# Designing a Minibinder for 6-Carboxy-5,6,7,8-Tetrahydropterin Synthase

What makes a small protein hold on to this enzyme? The target is 6-carboxy-5,6,7,8-tetrahydropterin synthase from an unclassified gammaproteobacterium, and the sequence shown may be one domain of it. The binder is a minibinder of 71 residues. Structures and outcomes alike are computed here, not measured, so every statement about binding is a prediction from a model.

Target sequence: MKTFQVIKTFGAERGFSCAFRQWRADSDCKYIHGYSLGFRFTLEASELDNKSWVYDFGGFGVIQEWIKNHFDHTLVIAKDDPKLKELQKLGDELGLAKIISMDEVGCEKFAELTHDFSSNFIEEQTNQRVKLISVEVFEHGANSAVFKSI

Starting binder sequence: DDDDNLEYSAETKPDEDGKYYEVYAYPNLEADDGSLGYLVAFFEGSSFKSMRRIKDEEEFLKLVKEIEASR

A model of the two together, with the target as the first chain:
């Protein structure tokens, strides 16, 4: 059985500027730091559509907006960060930051969250014809994490 | 990448349990007839929980109205 795969990439040039810290780290990652996050999607189908495509890439508008809503110009804070309430004041009281709290922070978790939303959208849009095999999240050109579906 | 299309999106504010939803209107590209697709996606905190297709524009606009009234 043959399958076809296509790859869609939102590179760092898209400007999804995201800041976060891993408060448990022994390294400089314990400090708030920022990246222009990249996102790469691998999609698969065993049957092509009537245009001989796996997926029309124009359909990524919803996924791009979801990424913007959750990562773009956003300070992401772990819900168990001991400074959570202090950091939230940057948004709530001072109006200086867009804040999102997450159960865990890091490219691995960002890839999983992105896959959760994006796979459901792609499967719904394509009547289950197309599967999202993986999401890769880049913090920069050298470091990335991949979440794969089974 | 400049071909990525979206017609509309909006979201509610999270409630006391962190629950909120987002709505999207987008070109229904697989239908190839110029129609729009509509969906609502449900979240609890940062966790995506579920989504469903909204059947028609009338139902979608009711949800948009509710979101705008909650601001």
């Amino acid at each position: 059985m043959k399958t076809f795969q296509v790859i869609k990439t939102f590179g760092a040039e898209r400007g999804f500027s995201c800041a976060f810290r891993q408060w448990r780290a022994d390294s400089d990652c314990k400090y708030i730091h920022g990246y222009s996050l990249g996102f790469r999607f691998t999609l698969e189908a065993s049957e092509l559509d009537n245009k001989s495509w796996v997926y029309d890439f124009g359909g990524f508008g919803v996924i791009q907006e979801w990424i913007k809503n959750h990562f773009d110009h956003t300070l992401v804070i772990a819900k168990d960060d001991p400074k959570l309430k202090e950091l939230q004041k940057l948004g709530d009281e001072l109006g200086l930051a867009k804040i999102i709290s997450m159960d865990e922070v890091g490219c691995e978790k960002f890839a999983e969250l992105t896959h959760d939303f994006s796979s459901n959208f792609i499967e719904e849009q394509t009547n289950q014809r197309v599967k999202l095999i993986s999401v890769e999240v880049f913090e920069h050109g050298a470091n990335s994490a991949v979440f794969k579906s089974i | 990448d400049d071909d990525d299309n979206l017609e509309y999106s909006a979201e509610t504010k999270p409630d006391e349990d962190g629950k909120y939803y987002e709505v999207y209107a987008y070109p229904n590209l697989e239908a190839d007839d110029g129609s729009l697709g509509y969906l609502v996606a449900f979240f609890e905190g940062s966790s995506f929980k579920s989504m469903r297709r909204i059947k028609d524009e009338e139902e979608f606009l009711k949800l948009v109205k509710e979101i705008e009234a909650s601001r």

## The site on the target

What does the binder meet? The middle of the site is greasy: the target's V62, W66, F117 and F121 lie on its helices. Around them sits a polar and charged rim. The target's K8, R14, K51 and R129 are positive, while its E65, D116 and E124 are negative. Its S101 and M102 lie on a strand at one edge.

How does the starting binder sit there? Its acidic first residues face the target's K8 and R14, with D4 forming salt bridges to both. The binder's L6, Y24, Y26, L39, F43, F48 and M51 cover the greasy middle. Each round below changes the incumbent, the best design so far, and compares the result with it.

## A41L

A41 sits on the binder's third strand and hardly reaches the target's F117. The mutation A41L puts a larger greasy side chain there. Does it help or hurt the predicted binding?

Result: Hurts, and by a wide margin in the prediction, so the incumbent stays. L41 now rests against the target's F117, but the binder's D1 and D4 lose their salt bridges with the target's R14. A likely reason is size: the bulkier side chain may crowd a close-fitting spot.

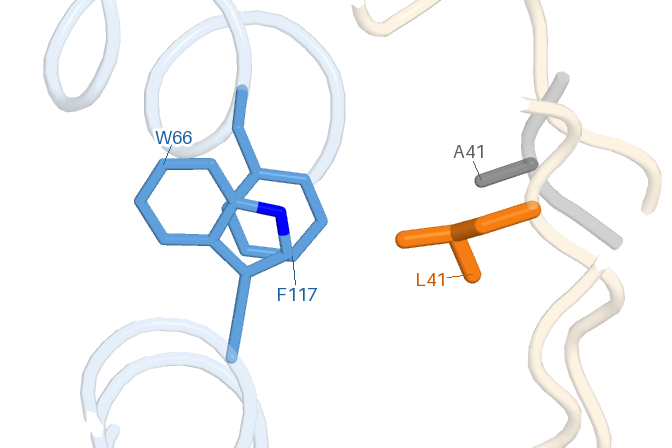
A41L on the binder, with the old side chain gray, the new one orange and the target's W66 and F117 blue. Here and below, any dashes link polar atoms that lie close in one sampled model; only those that persist from model to model count as bonds in the text.

## L6T

L6, in the binder's opening loop, packs against the target's G61, V62 and E65. L6T swaps this greasy side chain for a smaller, more polar one. Is the variant modelled as a weaker binder of the target?

Result: Yes, weaker, and the incumbent is kept. T6 still touches the target's G61 and V62 but no longer E65, and the binder's D1 loses its salt bridge with the target's R14. The loss probably reflects the smaller greasy surface.

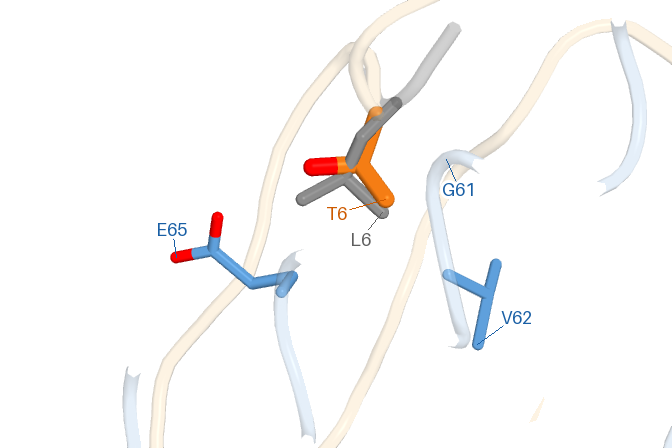
L6T on the binder, beside the target's G61, V62 and E65.

## Y26T

Y26, on the binder's second strand, lies against the target's V62 and F121. Y26T replaces a large aromatic ring with a small side chain. Does this weaken or strengthen the predicted association with the target?

Result: Strengthens it, and the Y26T design becomes the incumbent. T26 touches the same two target residues. Nearby, the backbone of the binder's P27 gains a hydrogen bond to the target's Q125, while D1 loses its salt bridge with the target's R14. The smaller side chain may let the neighboring loop settle closer, though the contacts at position 26 itself don't explain the gain.

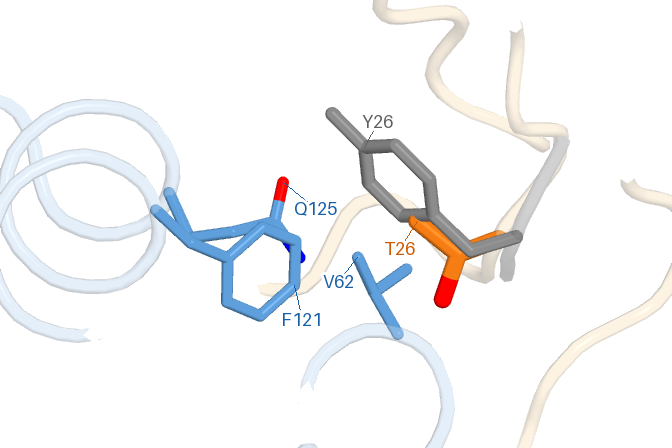
Y26T on the binder, with the target's V62, F121 and Q125.

## N5T

N5, in the opening loop, is bound to the target's G58 twice: backbone to backbone, and from its side chain to the G58 backbone. N5T shortens the side chain and removes its amide. Gain, loss or no change in predicted binding?

Result: Loss, so N5 stays in the incumbent. T5 keeps the side-chain hydrogen bond to the G58 backbone, but the backbone pairing is gone, as is the one between P27 of the binder and the target's Q125. Asparagine seems to suit this loop better, perhaps because its amide is more polar.

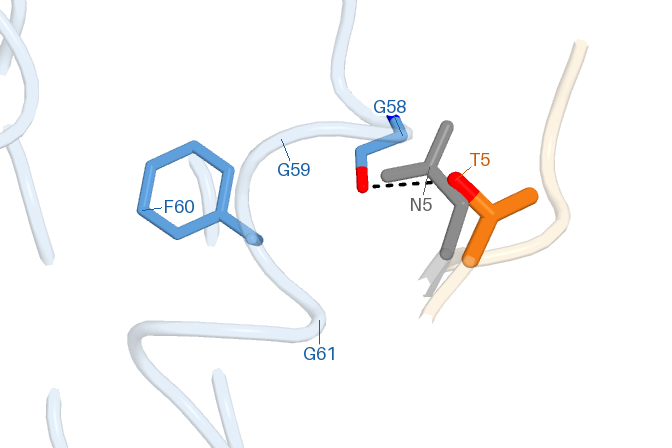
N5T on the binder, with the target's G58, G59, F60 and G61.

## D3E + T26L + L39Y

Three mutations arrive together. D3 hardly meets the target's G58; T26 packs on the target's V62 and F121; L39 packs on its F121 and E124. Do D3E, T26L and L39Y together help or hurt the predicted binding?

Result: Neither, as the model ranks the two designs about equal, and the incumbent remains. E3 forms salt bridges with the target's K8 and R14, and Y39 adds contact with its Q125. Against that, L26 no longer touches the target's F121, and D4 of the binder loses its salt bridge with R14. Gains and losses may cancel, but the three effects can't be separated.

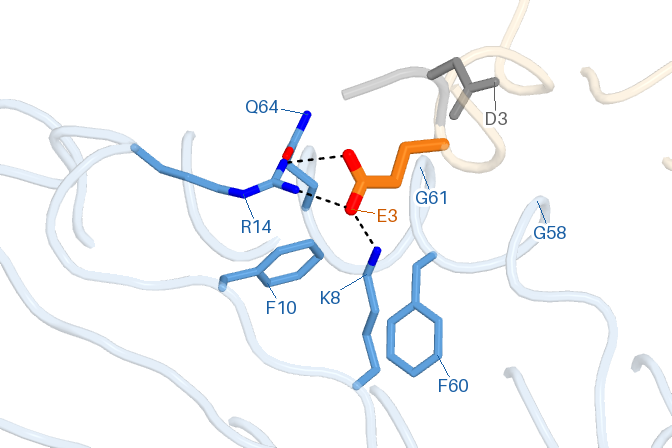
D3E on the binder, with the target's K8, F10, R14, G58, F60, G61 and Q64.

## F43Y

F43, on the third strand, packs against the target's W66 and F117. F43Y keeps the ring and adds a hydroxyl. Is the variant expected to be a weaker binder of the target?

Result: Yes, weaker, and F43 is retained. Y43 still packs on the same two target residues, while the binder's S9 loses its hydrogen bond to the target's E65. The added hydroxyl may be poorly placed in such greasy surroundings, since no new polar partner appears for it.

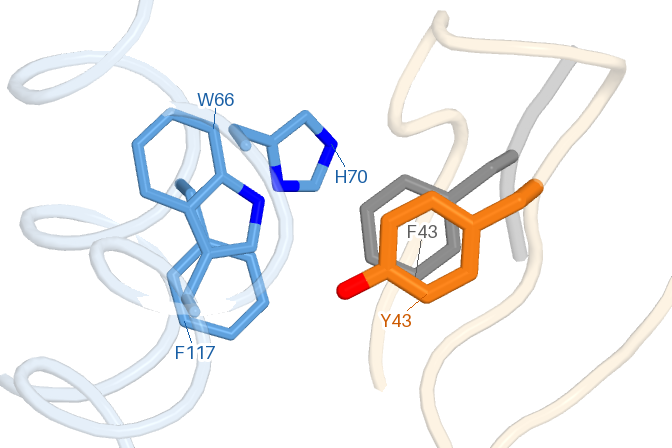
F43Y on the binder, with the target's W66, H70 and F117.

## S46M

S46, in a binder loop, uses its side chain to hydrogen bond with the backbone of the target's S101, and it also touches M102. S46M offers a long, greasy side chain instead. Does it weaken or strengthen the modelled association with the target?

Result: Weakens it, leaving the incumbent in place. M46 reaches the target's H70, I100 and M102, yet the hydrogen bond to S101 is lost. More greasy contact doesn't appear to repay the lost polar one.

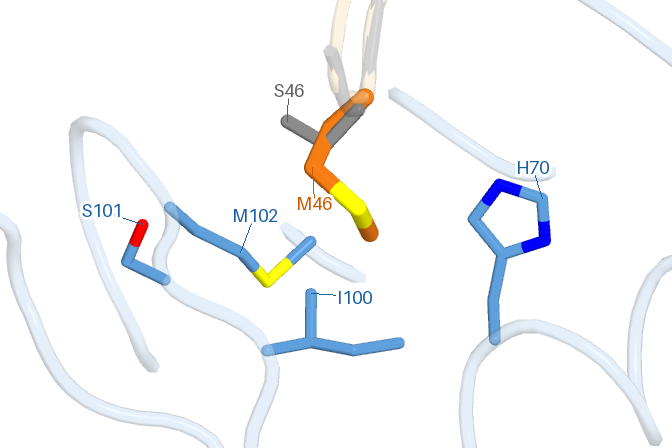
S46M on the binder, with the target's H70, I100, S101 and M102.

## L6E + F48L + R53K

L6 packs on the target's G61, V62 and E65. F48, on the fourth strand, packs on its D116, F117 and N120. R53, on the same strand, has a salt bridge with its E124 and a hydrogen bond to its Q125. What do L6E, F48L and R53K bring together: gain, loss or no change in predicted binding?

Result: Loss, and a large one, so none of the three is carried forward. The model finds no reliable placement for this variant, which leaves no new contacts to read. One plausible strain is E6, whose negative charge would replace a greasy contact near the target's own E65, but the blame can't be divided.

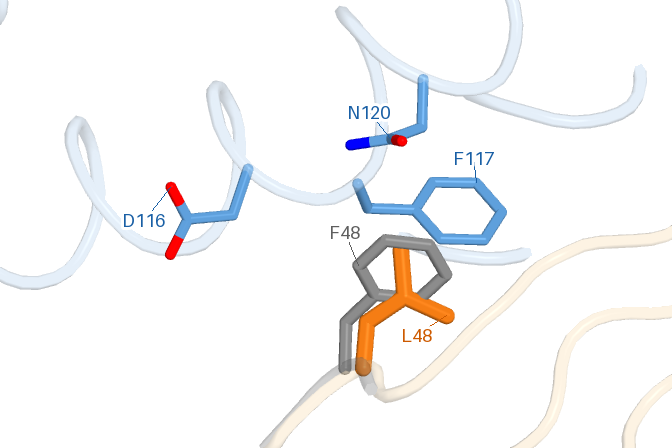
F48L, with the variant laid onto the earlier design's pose, beside the target's D116, F117 and N120.

## E30D + S46N + M51E

E30, in a loop, packs on the target's T126. S46 holds the S101 backbone and touches M102. M51, on the fourth strand, packs on the target's F117 and F121. Do E30D, S46N and M51E together help or hurt the predicted binding?

Result: Hurts, severely, and the incumbent is unchanged. Again the model can't settle the binder on the site with any confidence. A charged E51 facing two phenylalanines is a likely problem, though this round doesn't isolate it.

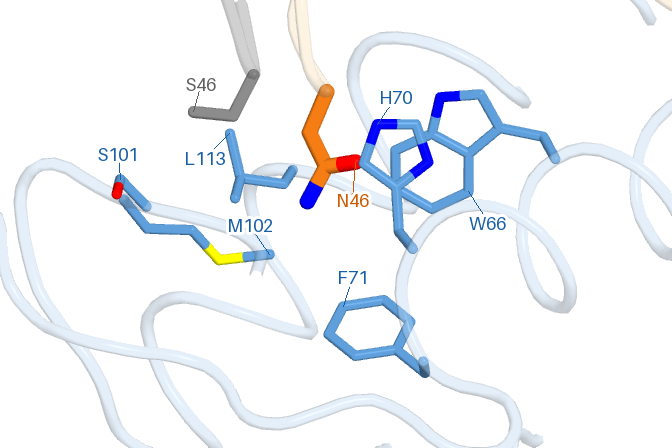
S46N, with the variant laid onto the earlier design's pose, beside the target's W66, H70, F71, S101, M102 and L113.

## S46T

S46 still hydrogen bonds to the S101 backbone and packs on M102 of the target. S46T keeps the hydroxyl and adds a methyl group. Does the model make this a weaker binder of the target?

Result: Yes, weaker, so serine stays. T46 touches the target's M102 but loses the hydrogen bond to S101. The binder's T26 also loses its contacts with the target's V62 and F121, while D3 picks up salt bridges with K8 and R14. The extra bulk may disturb the fit, slight as it is.

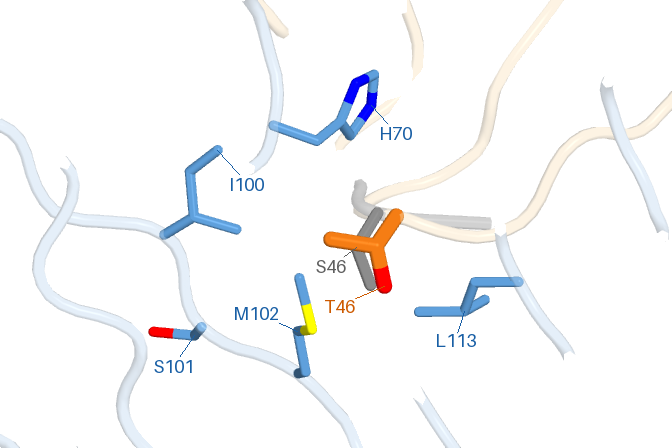
S46T on the binder, with the target's H70, I100, S101, M102 and L113.

## L29P

L29, in a binder loop, packs on the target's Y55 and G59. L29P exchanges a flexible greasy side chain for a compact ring that stiffens the backbone. Does it weaken or strengthen the predicted association?

Result: Strengthens it, and L29P joins Y26T in the new incumbent. P29 packs on the target's Q125 instead. Elsewhere the binder loses L6's contact with V62 and R53's salt bridge with E124, so contacts alone don't account for the gain. A stiffer loop is a possible reason.

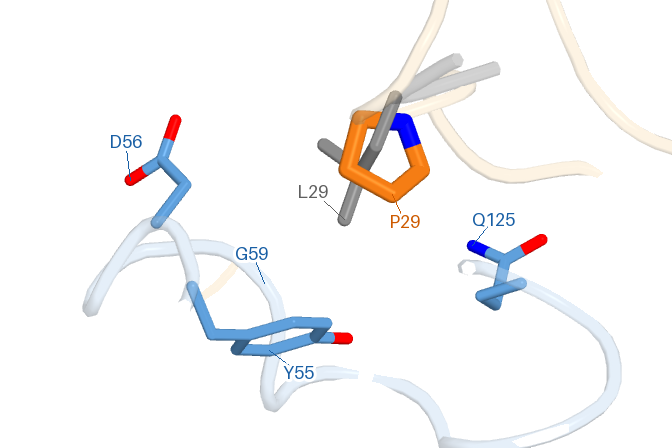
L29P on the binder, with the target's Y55, D56, G59 and Q125.

## E22Y

E22, on the second strand, sits close to the target's E65, which carries the same negative charge. E22Y removes that charge and supplies a ring with a hydroxyl. Gain, loss or no change in predicted binding?

Result: No change worth counting, and the incumbent stands. Y22 packs on the target's N69 and hydrogen bonds to it, while the binder's N5 loses a backbone pairing with G61. Relief from the like charges may be offset by that loss.

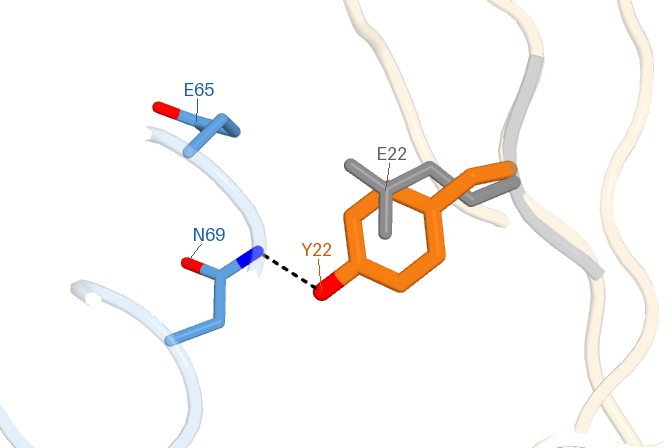
E22Y on the binder, with the target's E65 and N69.

## V23L

V23, on the second strand, has no steady contact with the target. V23L makes the side chain slightly larger. Is the predicted binding helped or hurt?

Result: Hurts, so valine remains. L23 doesn't touch the target either, and N5 of the binder loses its backbone pairing with G61. With no direct contact to judge, the cause is unclear; the larger side chain may shift the binder's own packing.

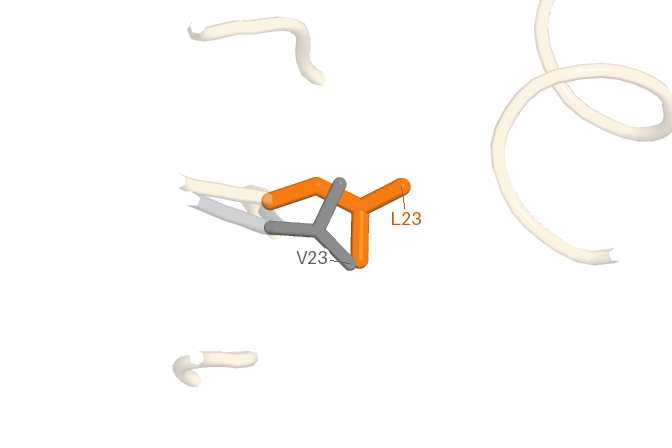
V23L on the binder, where no target residue is close enough to be drawn.

## R53H

R53, on the fourth strand, reaches the backbone of the target's E124 with its side chain. R53H substitutes a shorter side chain with a weaker hold on positive charge. Is the result a weaker binder in the model?

Result: Yes, far weaker, and R53 is kept. No trustworthy pose emerges, so H53 has no contacts to report. Histidine probably lacks the reach and the lasting charge that arginine brings near the target's E124.

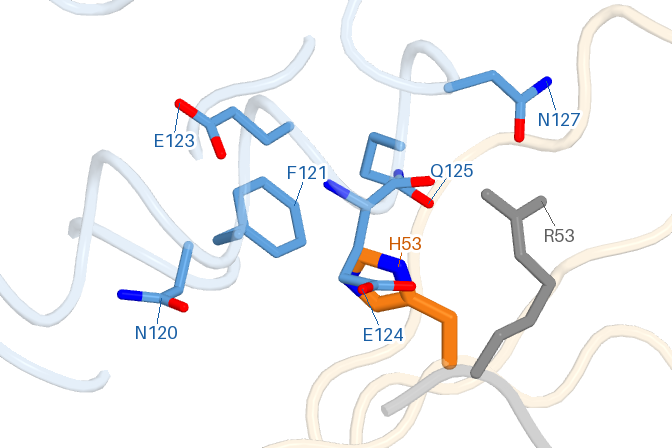
R53H, with the variant laid onto the earlier design's pose, beside the target's N120, F121, E123, E124, Q125 and N127.

## S46N

This time S46N comes alone. S46 holds the backbone of the target's S101 through its side chain. Does asparagine weaken or strengthen the computed association with the target?

Result: Weakens it, and the incumbent keeps its serine. N46 preserves the hydrogen bond to S101 and adds contact with the target's I100, but the binder's N5 loses its pairing with G61. Keeping the hydrogen bond isn't enough here; the larger side chain may fit less easily.

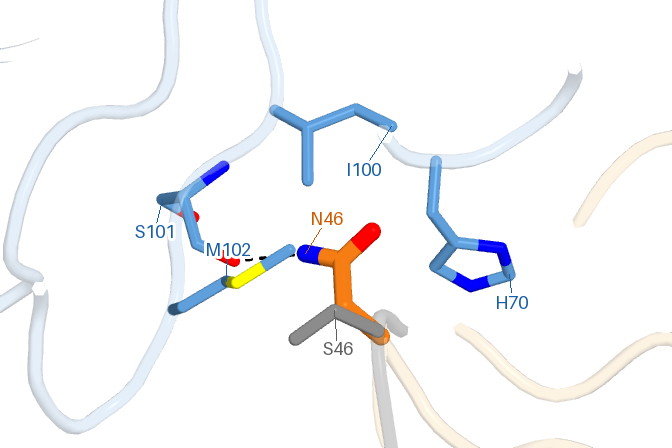
S46N on the binder, with the target's H70, I100, S101 and M102.

## T12S + E22Y + G37S

E22Y returns with two companions. T12, in a loop, and G37, on the third strand, have no steady contact with the target, while E22 still sits near the target's E65. Gain, loss or no change in predicted binding from T12S, E22Y and G37S together?

Result: Gain, and all three mutations enter the new incumbent. Y22 hydrogen bonds to the target's N69, S37 hydrogen bonds to its Q125, and R53 now also reaches the Q125 backbone. S12 still meets nothing. Because E22Y alone makes little difference, the added polar contact from S37 may matter, but neither T12S nor G37S is tested alone.

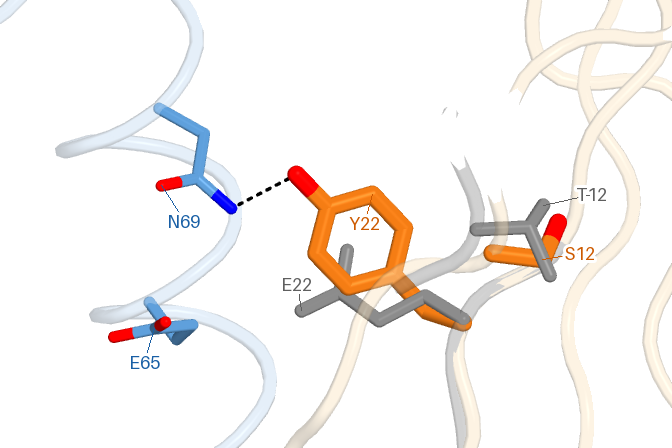
E22Y and T12S on the binder, with the target's E65 and N69.

## M51R

M51 packs on the target's F117, N120 and F121. M51R puts a long, positively charged side chain in its place. Does this help or hurt the predicted binding?

Result: Hurts, again by a large margin, and the incumbent holds. The model offers no dependable pose. Placing a charge against two phenylalanines is the probable difficulty.

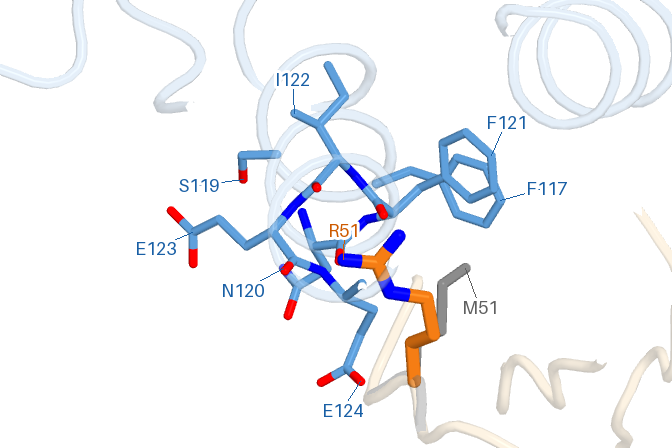
M51R, with the variant laid onto the earlier design's pose, beside the target's F117, S119, N120, F121, I122, E123 and E124.

## S46T on the later incumbent

The binder's S46 still hydrogen bonds to the backbone of the target's S101. S46T is tried once more, now on a changed background. Does it make a weaker binder in the prediction?

Result: No, binding is about unchanged, and the incumbent stays. Here T46 keeps the hydrogen bond to S101 and adds contact with the target's I100, though the binder's D2 loses its salt bridge with R14. Keeping the polar contact may be why threonine is better tolerated on this background.

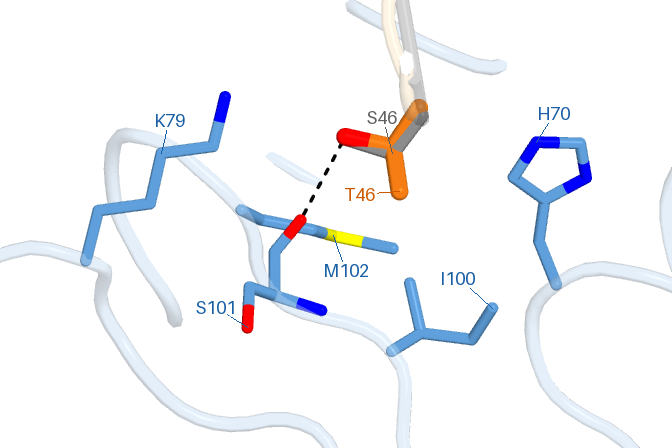
S46T on the binder, with the target's H70, K79, I100, S101 and M102.

## The final design

Which design ends up best? It is the incumbent carrying Y26T, L29P, T12S, E22Y and G37S, and it is predicted to bind far better than the start.

Final binder sequence: DDDDNLEYSAESKPDEDGKYYYVYATPNPEADDGSLSYLVAFFEGSSFKSMRRIKDEEEFLKLVKEIEASR

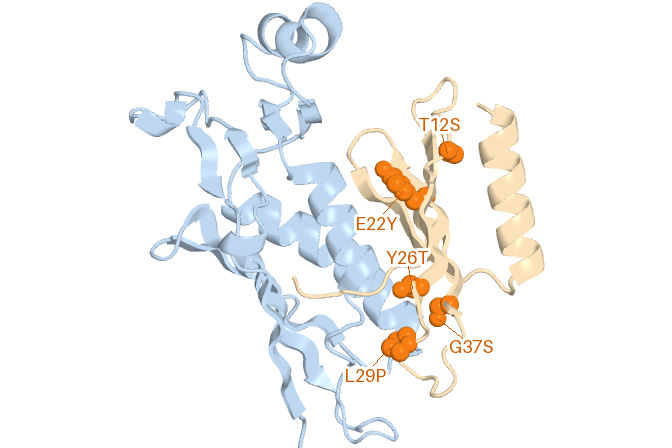
The whole final complex, with the target pale blue, the binder pale orange and the side chains that differ from the start shown as orange spheres.

## What this target wants from a binder

Which positions carry the interface? The predictions favor a greasy core set against the target's V62, W66, F117 and F121. At binder position 6, leucine is preferred to threonine. Position 43 favors phenylalanine over tyrosine, and position 51 favors methionine, with arginine strongly disfavored. F48 also packs in this core, but its only replacement comes in a group, so its own weight is unknown.

Where does small size matter? Position 41 favors alanine over leucine, and position 26 favors threonine over tyrosine. Position 46 wants a small side chain that can hydrogen bond to the backbone of the target's S101: serine is never beaten there, and threonine matches it only on the later background. In the loop at position 29, proline is preferred to leucine.

What suits the polar rim? Asparagine at position 5 and arginine at position 53 are favored over the single replacements tried. Tyrosine at 22 and serine at 37 come with a predicted gain as part of a group, so their separate shares stay open. The binder's acidic start suits the target's K8 and R14, yet its salt bridges come and go in better and worse designs alike, so no single one looks decisive.

What should be avoided? The predictions warn against charge facing the target's phenylalanines, against extra bulk at tight positions, and against judging a mutation by its new contacts alone.